# Side-chain replacements in a nanobody modelled against a Sphingopyxis HTH iclR-type protein

The target is an HTH iclR-type domain-containing protein from Sphingopyxis, possibly represented here by a single domain.

Target sequence: MFDPDREKPSADYLLRAMAIMKSMDAGANLISEISYATALPVTTVIRTAAILADDRIIKATLVGSDVELSFIRRGLPLQP

Starting nanobody (VHH), numbered sequentially along the chain: EVQLVESGGGLVQPGGSLRLSCAASGRTDSIQAMAWFRQAPGQEREFVAGISWNGGDTLYADSVRGRFTNSRDNSKNTLYLQMNSLRAEDTAVYYCAAGIIPYPNLWGDAELYQYWGQGTLVTVSS

Predicted structure:
């Protein structure tokens, strides 16, 4: 059973999360595109994305038959 | 921070029917799929039925196809499992699960679901 209240992320999780977020910055935002761009299995992308979403780093939105990951703009003050 | 609460379990005779409910609350905006799993004593959890959060796509395990129907009430964030023609082999604790799984062929992988209910017991016995 997946536990979203995990302790501090492992080095393996951090590397996967960074790869996913880098691919998103490069324009690969659908789970299928991220899997292809990072060479991570789709299941690994889903599991890593679930942790990122639970930590409020990203959100997931249905787009056609896939899911788009996007960064959550955390409550940063409105600046300049 | 999504909570899932199952209800509707109970004792029923073979051939009978039950309807399970799973109410979702909290931050449901990232959920893309919900599913029912079940676990009998001494067995691993098995996939029963899945449904897309928004689209109405459904998938059923072969053992329940034609007897069980998944449905969603969009206004209540509630998943239902209508179970008809129940058999002794359907006896199990039924769990509701939710996650961000876009592809129906992966809905059967319990490790992909990030949110789980506490379970509701269904007993089918004469």
């Amino acid at each position: 059973m997946f536990d979203p209240d995990r302790e501090k992320p492992s080095a393996d999780y951090l590397l996967r999360a960074m790869a996913i977020m880098k691919s998103m910055d490069a324009g690969a935002n659908l789970i299928s595109e991220i899997s292809y761009a990072t060479a991570l299995p789709v299941t690994t992308v889903i599991r890593t994305a679930a942790i990122l979403a639970d930590d409020r780093i990203i959100k997931a939105t249905l787009v056609g038959s896939d899911v788009e990951l996007s960064f959550i703009r955390r409550g940063l003050p409105l600046q300049p | 921070e999504v909570q899932l609460v199952e209800s509707g379990g109970g004792l029923v005779q073979p051939g009978g029917s039950l309807r399970l409910s799973c109410a979702a609350s909290g931050r449901t905006d990232s959920i893309q799929a919900m599913a029912w799993f079940r676990q009998a004593p001494g067995q691993e959890r098995e996939f029963v039925a899945g449904i897309s959060w928004n689209g109405g796509d459904t998938l059923y395990a072969d053992s329940v196809r034609g007897r069980f129907t998944n449905s969603r009430d969009n206004s209540k964030n509630t998943l239902y499992l209508q179970m008809n023609s129940l058999r002794a082999e359907d006896t199990a604790v039924y769990y509701c699960a939710a996650g961000i799984i876009p592809y129906p062929n992966l809905w059967g992988d319990a490790e992909l679901y990030q949110y789980w209910g506490q379970g509701t017991l269904v007993t089918v016995s004469s």

All structures here are computed, and the binding outcomes are estimates drawn from those models rather than measurements.

## CDR3 and CDR1 along the target's helices

With I101W in CDR3, the target is predicted to be engaged worse than by the parent sequence, here the starting nanobody. The binder's Ile101 only grazes the target's Ile46, and with tryptophan in its place the complex has no reliable pose. The large indole may be hard to accommodate in this part of the loop, although no specific clash can be identified. Ile101 is retained.

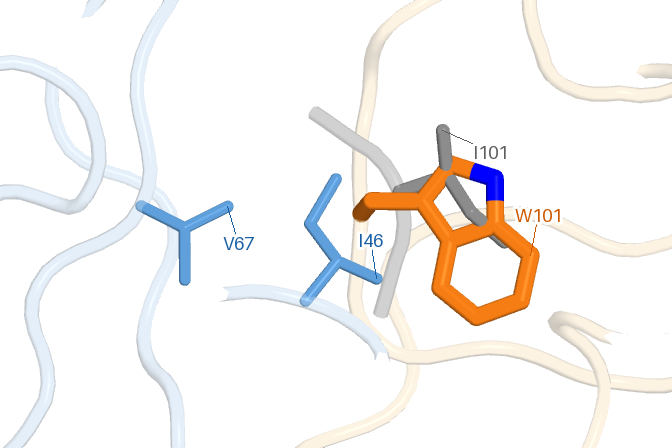
The I101W replacement near the target's Ile46 and Val67, with the old side chain gray, the new one orange and target residues blue, as in every close-up. In every panel, a dashed line is a polar contact in that particular model; the text follows the consensus of the predictions, so the two can differ.

With R27K in CDR1, the predicted affinity of the binder for the target stays about where it was. The binder's Arg27 lies close to the target's Arg56, a loop residue of the same charge. Lysine adds packing against Arg56 but is also positive, so any repulsion presumably persists. The parent sequence keeps Arg27.

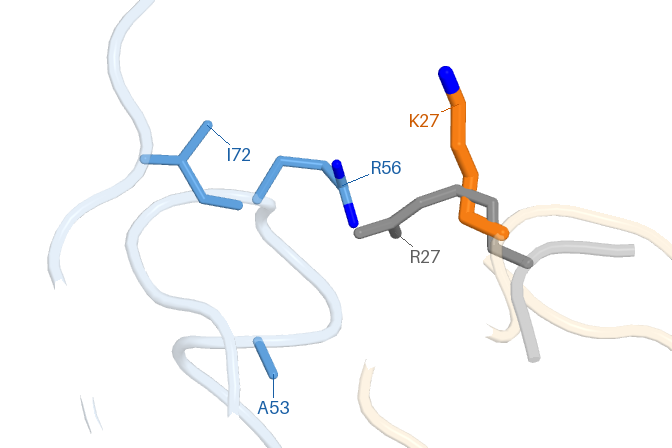
R27K with the target's Ala53, Arg56 and Ile72.

The L112P mutant, altered in CDR3, shows diminished binding in the prediction. The binder's Leu112 rests on Thr43, Ile46 and Arg47, along one face of a target helix, whereas the proline variant cannot be placed on the target with confidence. Proline has less reach, lacks an amide hydrogen and restricts the backbone, any of which could unsettle the loop. Leu112 stays.

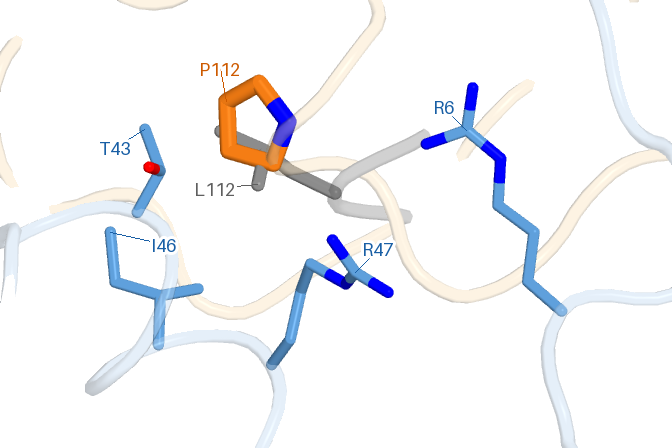
L112P with the target's Thr43, Ile46 and Arg47.

## The target's strands and the loop between them

The likely effect of Q32T in CDR1 is that binding gets much stronger. The binder's Gln32 hydrogen-bonds to the backbone of the target's Ala60 and Leu62 and packs against Leu62 and Val67. Threonine gives up those bonds and packs against all three strand residues, which suggests that a compact, branched side chain fits this nonpolar patch better than a long amide.

The rest of the interface also shifts. The binder's Asn54 and Tyr103 gain packing on the target's Leu62 and Ser65, respectively, while its Ile100 and Leu106 lose packing on the target's Ala49 and Thr43. Q32T enters the parent sequence.

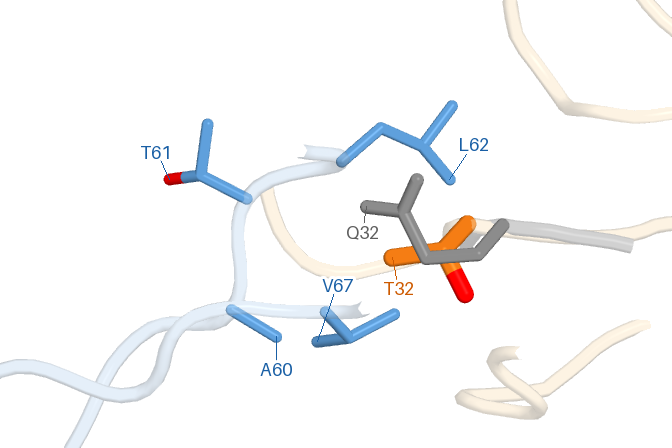
Q32T with the target's Ala60, Thr61, Leu62 and Val67.

According to the structural model, Y103F in CDR3 increases binding to the target. The binder's Tyr103 packs on the target's Ser65 and Asp66 and hydrogen-bonds to Asp66. Phenylalanine keeps the packing and exchanges that bond for one between its own backbone and that of Ser65. The hydroxyl thus appears dispensable, and its removal may let the main chains settle closer together. Y103F is carried forward alongside Q32T.

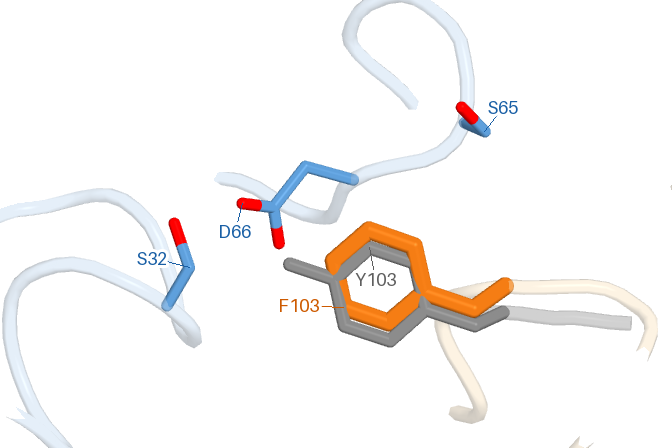
Y103F with the target's Ser32, Ser65 and Asp66.

## CDR3 over the helical face

With E111S in CDR3, the modelled binder engages the target about as well as the parent sequence does. The binder's Glu111 makes only marginal contact with the target's Arg47, while serine forms a hydrogen bond to it. Such a bond may be worth little if water competes for it, and it comes at the cost of a charge complementary to arginine. The replacement is not adopted.

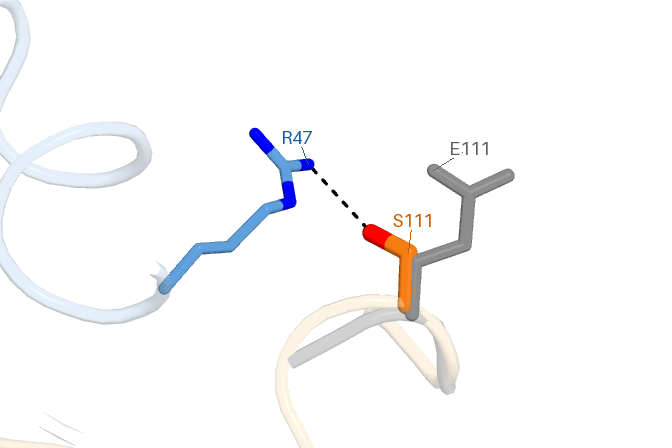
E111S with the target's Arg47.

With L112V, the computed affinity for the target falls. Valine at this CDR3 position still packs on the target's Thr43 and Ile46 but, unlike leucine, not on Arg47. Further away, the binder's Thr32 and Asn54 lose their packing on the target's Ala60 and Leu62, respectively. Since even this conservative hydrophobic change is costly, leucine's length and shape seem to matter, and it is kept.

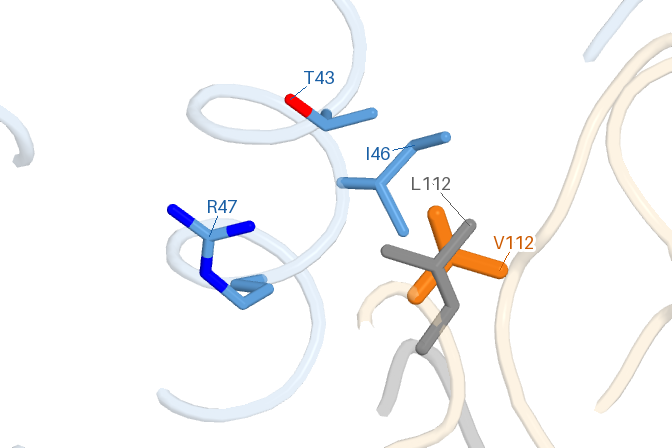
L112V with the target's Thr43, Ile46 and Arg47.

For the CDR3 mutant I100S, predicted target binding is diminished. The binder's Ile100 packs against the target's Ala60, but serine only brushes Ile31, Ile46, Ala60 and Val67. The binder's Thr32 also shifts its packing from the target's Ala60 to Thr61. A small hydroxyl probably leaves these nonpolar surroundings underfilled and lacks a good polar partner there. Ile100 remains.

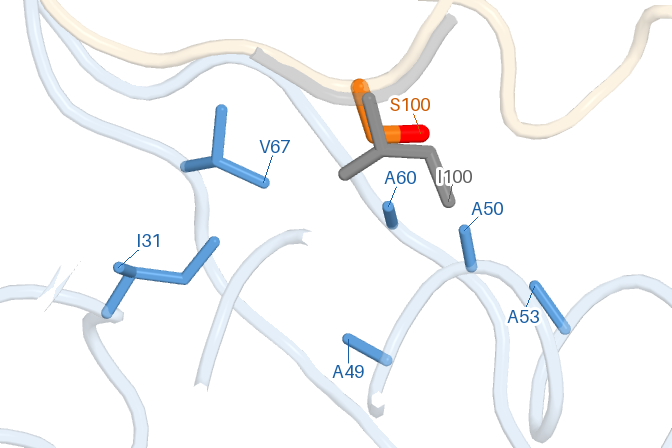
I100S with the target's Ile31, Ala49, Ala50, Ala53, Ala60 and Val67.

## CDR1, CDR2 and CDR3 around the strands

D29Y in CDR1 is expected to make binding neither stronger nor weaker. The binder's Asp29 has little more than a glancing contact with the target's Ala60, whereas tyrosine lays its ring against the target's Lys59 and Ile72. The added packing brings no clear return, perhaps because it lies at the margin of the interface. The parent sequence is unchanged.

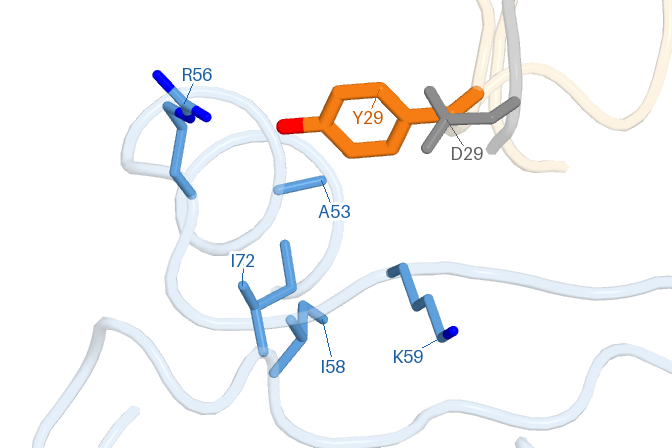
D29Y with the target's Ala53, Arg56, Ile58, Lys59 and Ile72.

In the structural model, S52M in CDR2 decreases binding to the target. The binder's Ser52 just reaches the target's Leu62, and the longer methionine skims Leu62, Gly64 and Ser65 without packing firmly. Meanwhile the binder's Gln114 loses a hydrogen bond to the backbone of the target's Ala50. The extra bulk may disturb the overall seating, though the local contacts do not explain the decline. Ser52 is kept.

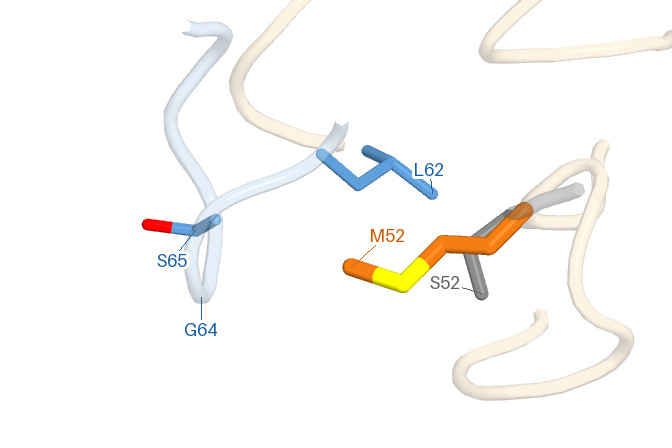
S52M with the target's Leu62, Gly64 and Ser65.

With S30Y in CDR1, the target is predicted to be engaged less well than by the parent sequence. The binder's Ser30 packs on the target's Ala60 and hydrogen-bonds to its backbone. Tyrosine instead reaches a target helix, packing on Ala53 and Asp54 and hydrogen-bonding to Asp54. These new contacts yield no net benefit, plausibly because the ring is too large to sit beside the strand. The replacement is discarded.

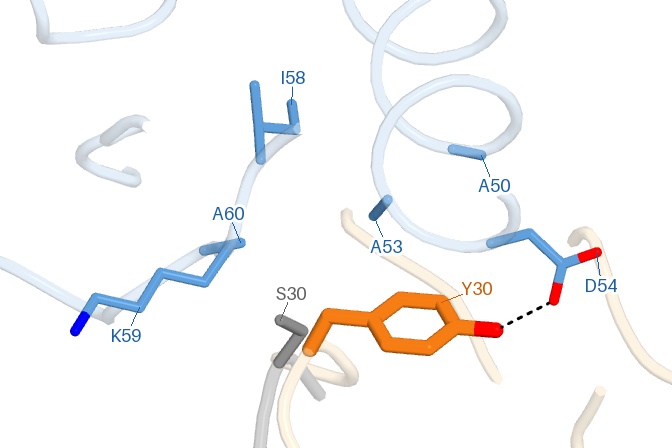
S30Y with the target's Ala53, Asp54, Lys59 and Ala60.

With F103V in CDR3, the modelled affinity falls sharply. The binder's Phe103 packs on the target's Ser65 and Asp66 and pairs its backbone with Ser65, whereas valine retains only a faint contact with Ser65. Although valine has the same backbone groups, the hydrogen bond disappears. The aromatic ring therefore seems both to cover this surface and to help position the main chain. Phe103 stays.

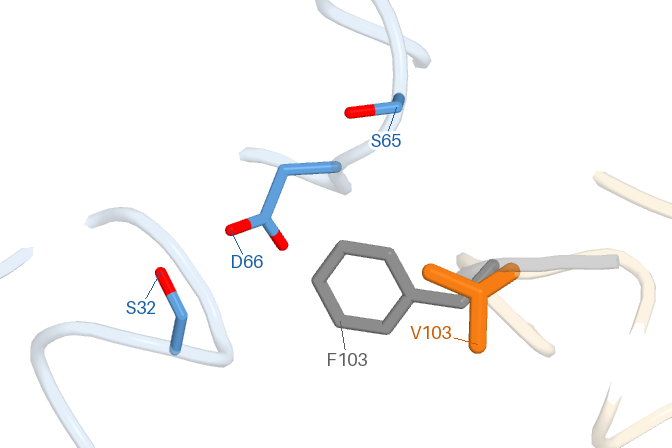
F103V with the target's Ser32, Ser65 and Asp66.

## The target's amino terminus and adjoining helices

The CDR3 mutant Q114L shows enhanced target binding in the prediction. The binder's Gln114 packs on the target's Ala50 and hydrogen-bonds to its backbone. Leucine cannot make that side-chain bond, but packs against the target's Phe2, Pro4, Ala50 and Asp54. The binder's Tyr115 also gains packing on the target's Asp54, while the binder's Asn54 loses its packing on the target's Leu62.

The gain plausibly comes from a hydrophobic side chain bridging the target's amino-terminal segment and the helix carrying Ala50. Q114L joins Q32T and Y103F in the parent sequence.

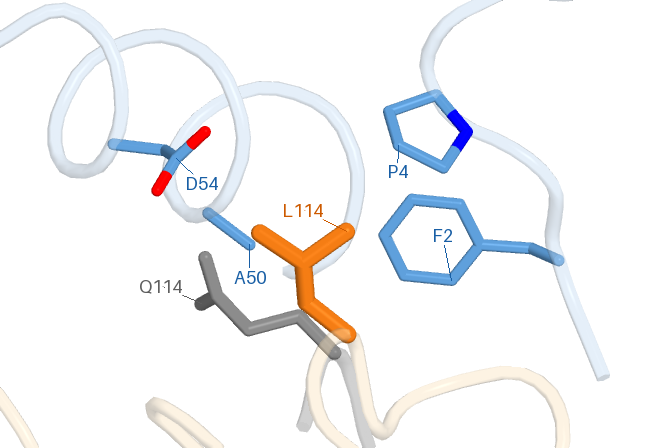
Q114L with the target's Phe2, Pro4, Ala50 and Asp54.

The likely effect of E111S on this new parent sequence is that binding gets neither stronger nor weaker. The binder's Glu111 now hydrogen-bonds to the backbone of the target's Met1, while serine bonds to the target's Arg47 through both its side chain and its backbone. The binder's Ser30 gains packing on the target's Ala60, and its Ile100 on Ala49 and Ala50. One polar arrangement appears to substitute for another, and Glu111 is retained.

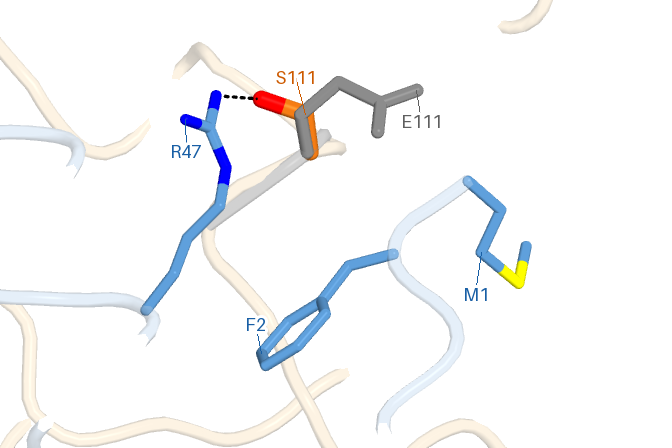
E111S with the target's Met1, Phe2 and Arg47.

According to the model, L112Y in CDR3 decreases binding to the target. Tyrosine preserves leucine's packing on the target's Thr43 and Ile46 but loses that on Arg47, and the binder's Ser30 gains packing on the target's Ala60. The larger tyrosine thus misses the same residue as the smaller valine. Together with the proline result, this points to a preference for leucine's particular shape, and Leu112 stays.

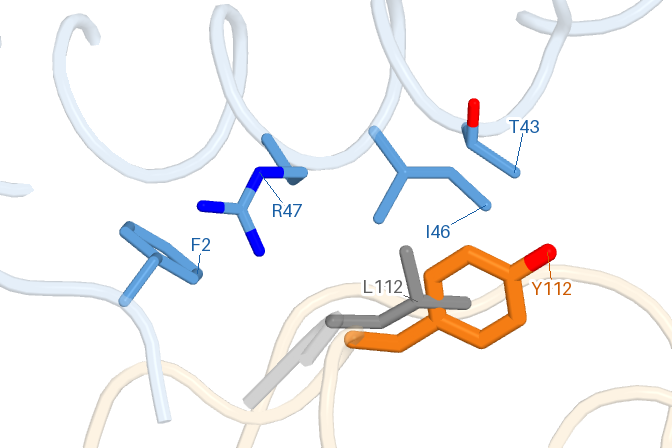
L112Y with the target's Phe2, Thr43, Ile46 and Arg47.

## Contacts flanking the strands and helices

With S30A in CDR1, the target is predicted to be engaged about as well as by the parent sequence. The hydrogen bond from the binder's Ser30 to the backbone of the target's Ala60 is lost, and alanine merely grazes the target's Ala53. However, the backbone of the binder's Asp29 now bonds to that of Ala60, which may compensate. Read with S30Y, this suggests that small size matters more than the hydroxyl. Ser30 is left in place.

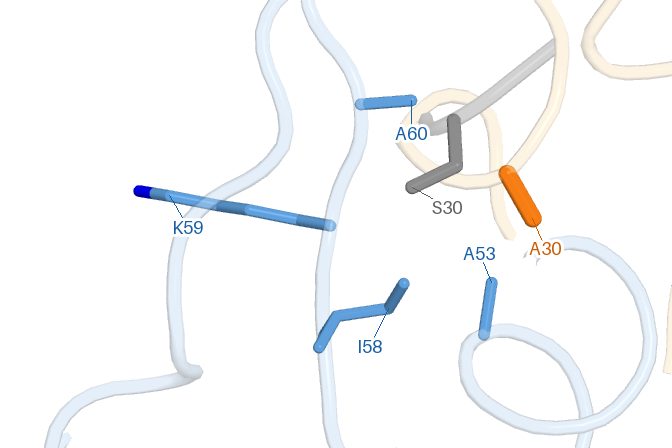
S30A with the target's Ala53, Ile58, Lys59 and Ala60.

With Y113H in CDR3, the computed affinity for the target falls. The binder's Tyr113 only lightly touches the target's Phe2, and histidine makes no persistent contact with the target. So small a change in contacts does not account for the result. Tyrosine may help support the binder's own loop between Leu112 and Leu114, and it is kept.

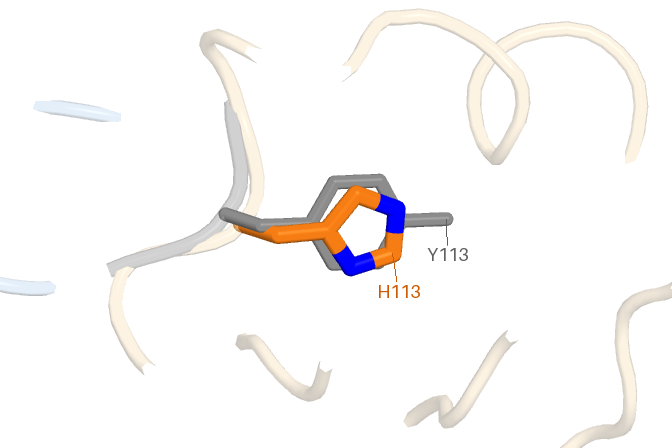
Y113H, with no target residue close enough to be drawn.

For T32Q, which restores the original CDR1 residue, predicted binding is diminished. Glutamine still packs on the target's Leu62 and Val67, but exchanges threonine's packing on Ala60 for a hydrogen bond to its backbone. The binder's Phe103 loses both its backbone bond and its packing with the target's Ser65, and the binder's Glu1 comes near the like-charged Asp54 of the target.

New packing by the binder's Ser30 and Ile100, on the target's Ala60 and Ala49 respectively, does not make up the difference. The reversion suggests that threonine helps CDR3 seat against Ser65 as well as fitting its own patch. Thr32 remains.

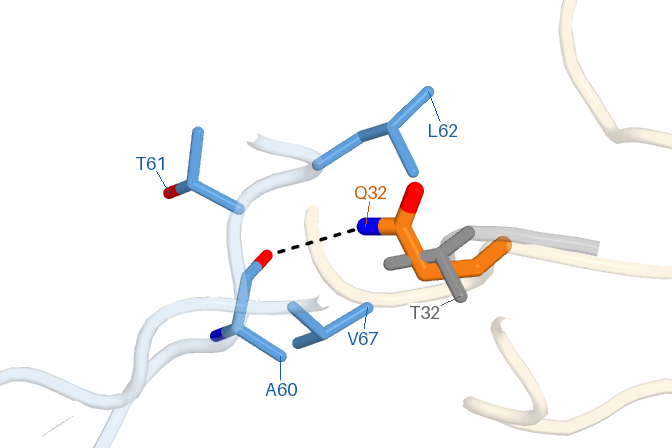
T32Q with the target's Ala60, Thr61, Leu62 and Val67.

D29N in CDR1 is expected to leave binding neither stronger nor weaker. Asparagine, like the aspartate it replaces, makes only fleeting contact with the target's Ala60. Since both this neutral amide and the much larger tyrosine are tolerated, neither charge nor size seems decisive at the binder's position 29. Asp29 is retained.

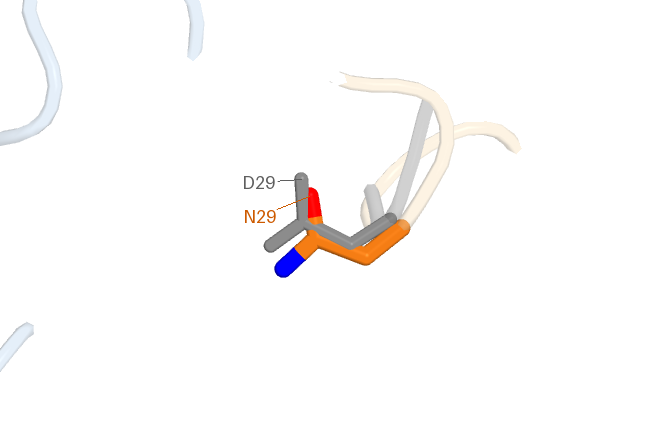
D29N, with no target residue near enough to be drawn.

## What the predictions favor against this target

The best design overall carries Q32T, Y103F and Q114L. It is predicted to bind far better than the starting nanobody, and its interface is modelled with confidence.

Final sequence: EVQLVESGGGLVQPGGSLRLSCAASGRTDSITAMAWFRQAPGQEREFVAGISWNGGDTLYADSVRGRFTNSRDNSKNTLYLQMNSLRAEDTAVYYCAAGIIPFPNLWGDAELYLYWGQGTLVTVSS

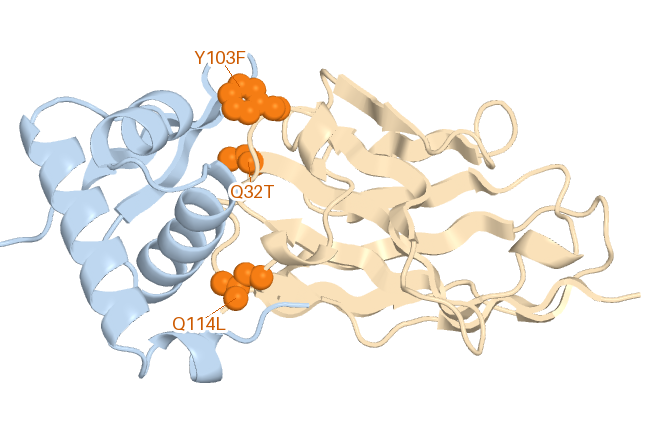
The whole final complex, with the target pale blue, the binder pale orange and the side chains that differ from the start shown as orange spheres.

On the target's strands, the predictions favor compact packing. The binder's position 32 is better served by threonine than glutamine against the target's Ala60, Leu62 and Val67, and position 100 by isoleucine than serine against Ala60. Position 103 favors an aromatic ring over the target's Ser65 and Asp66, preferably phenylalanine, with a backbone hydrogen bond to Ser65. The binder's Pro102 packs on the target's Ile31, Ile46, Asp66 and Val67, although its importance is untested.

On the helical face, the models favor leucine at binder position 112, spanning the target's Thr43, Ile46 and Arg47, and at 114, linking the target's Phe2 and Pro4 with Ala50 and Asp54. The binder's Tyr115 and Trp116, also unvaried, extend this surface to the target's Asp54 and Met1. Each adopted replacement gives up side-chain hydrogen bonding while keeping or extending packing, so close fit appears to count for more here than added polar bonds.

Binder positions 27, 29 and 111 tolerate the replacements tried, and position 30 accepts either serine or alanine. The predictions argue against tyrosine at 30, methionine at 52 and tryptophan at 101, against histidine at 113, and against proline, valine or tyrosine at 112. Among the replacements that yield a dependable pose, the costliest in the models is the loss of the aromatic ring at 103.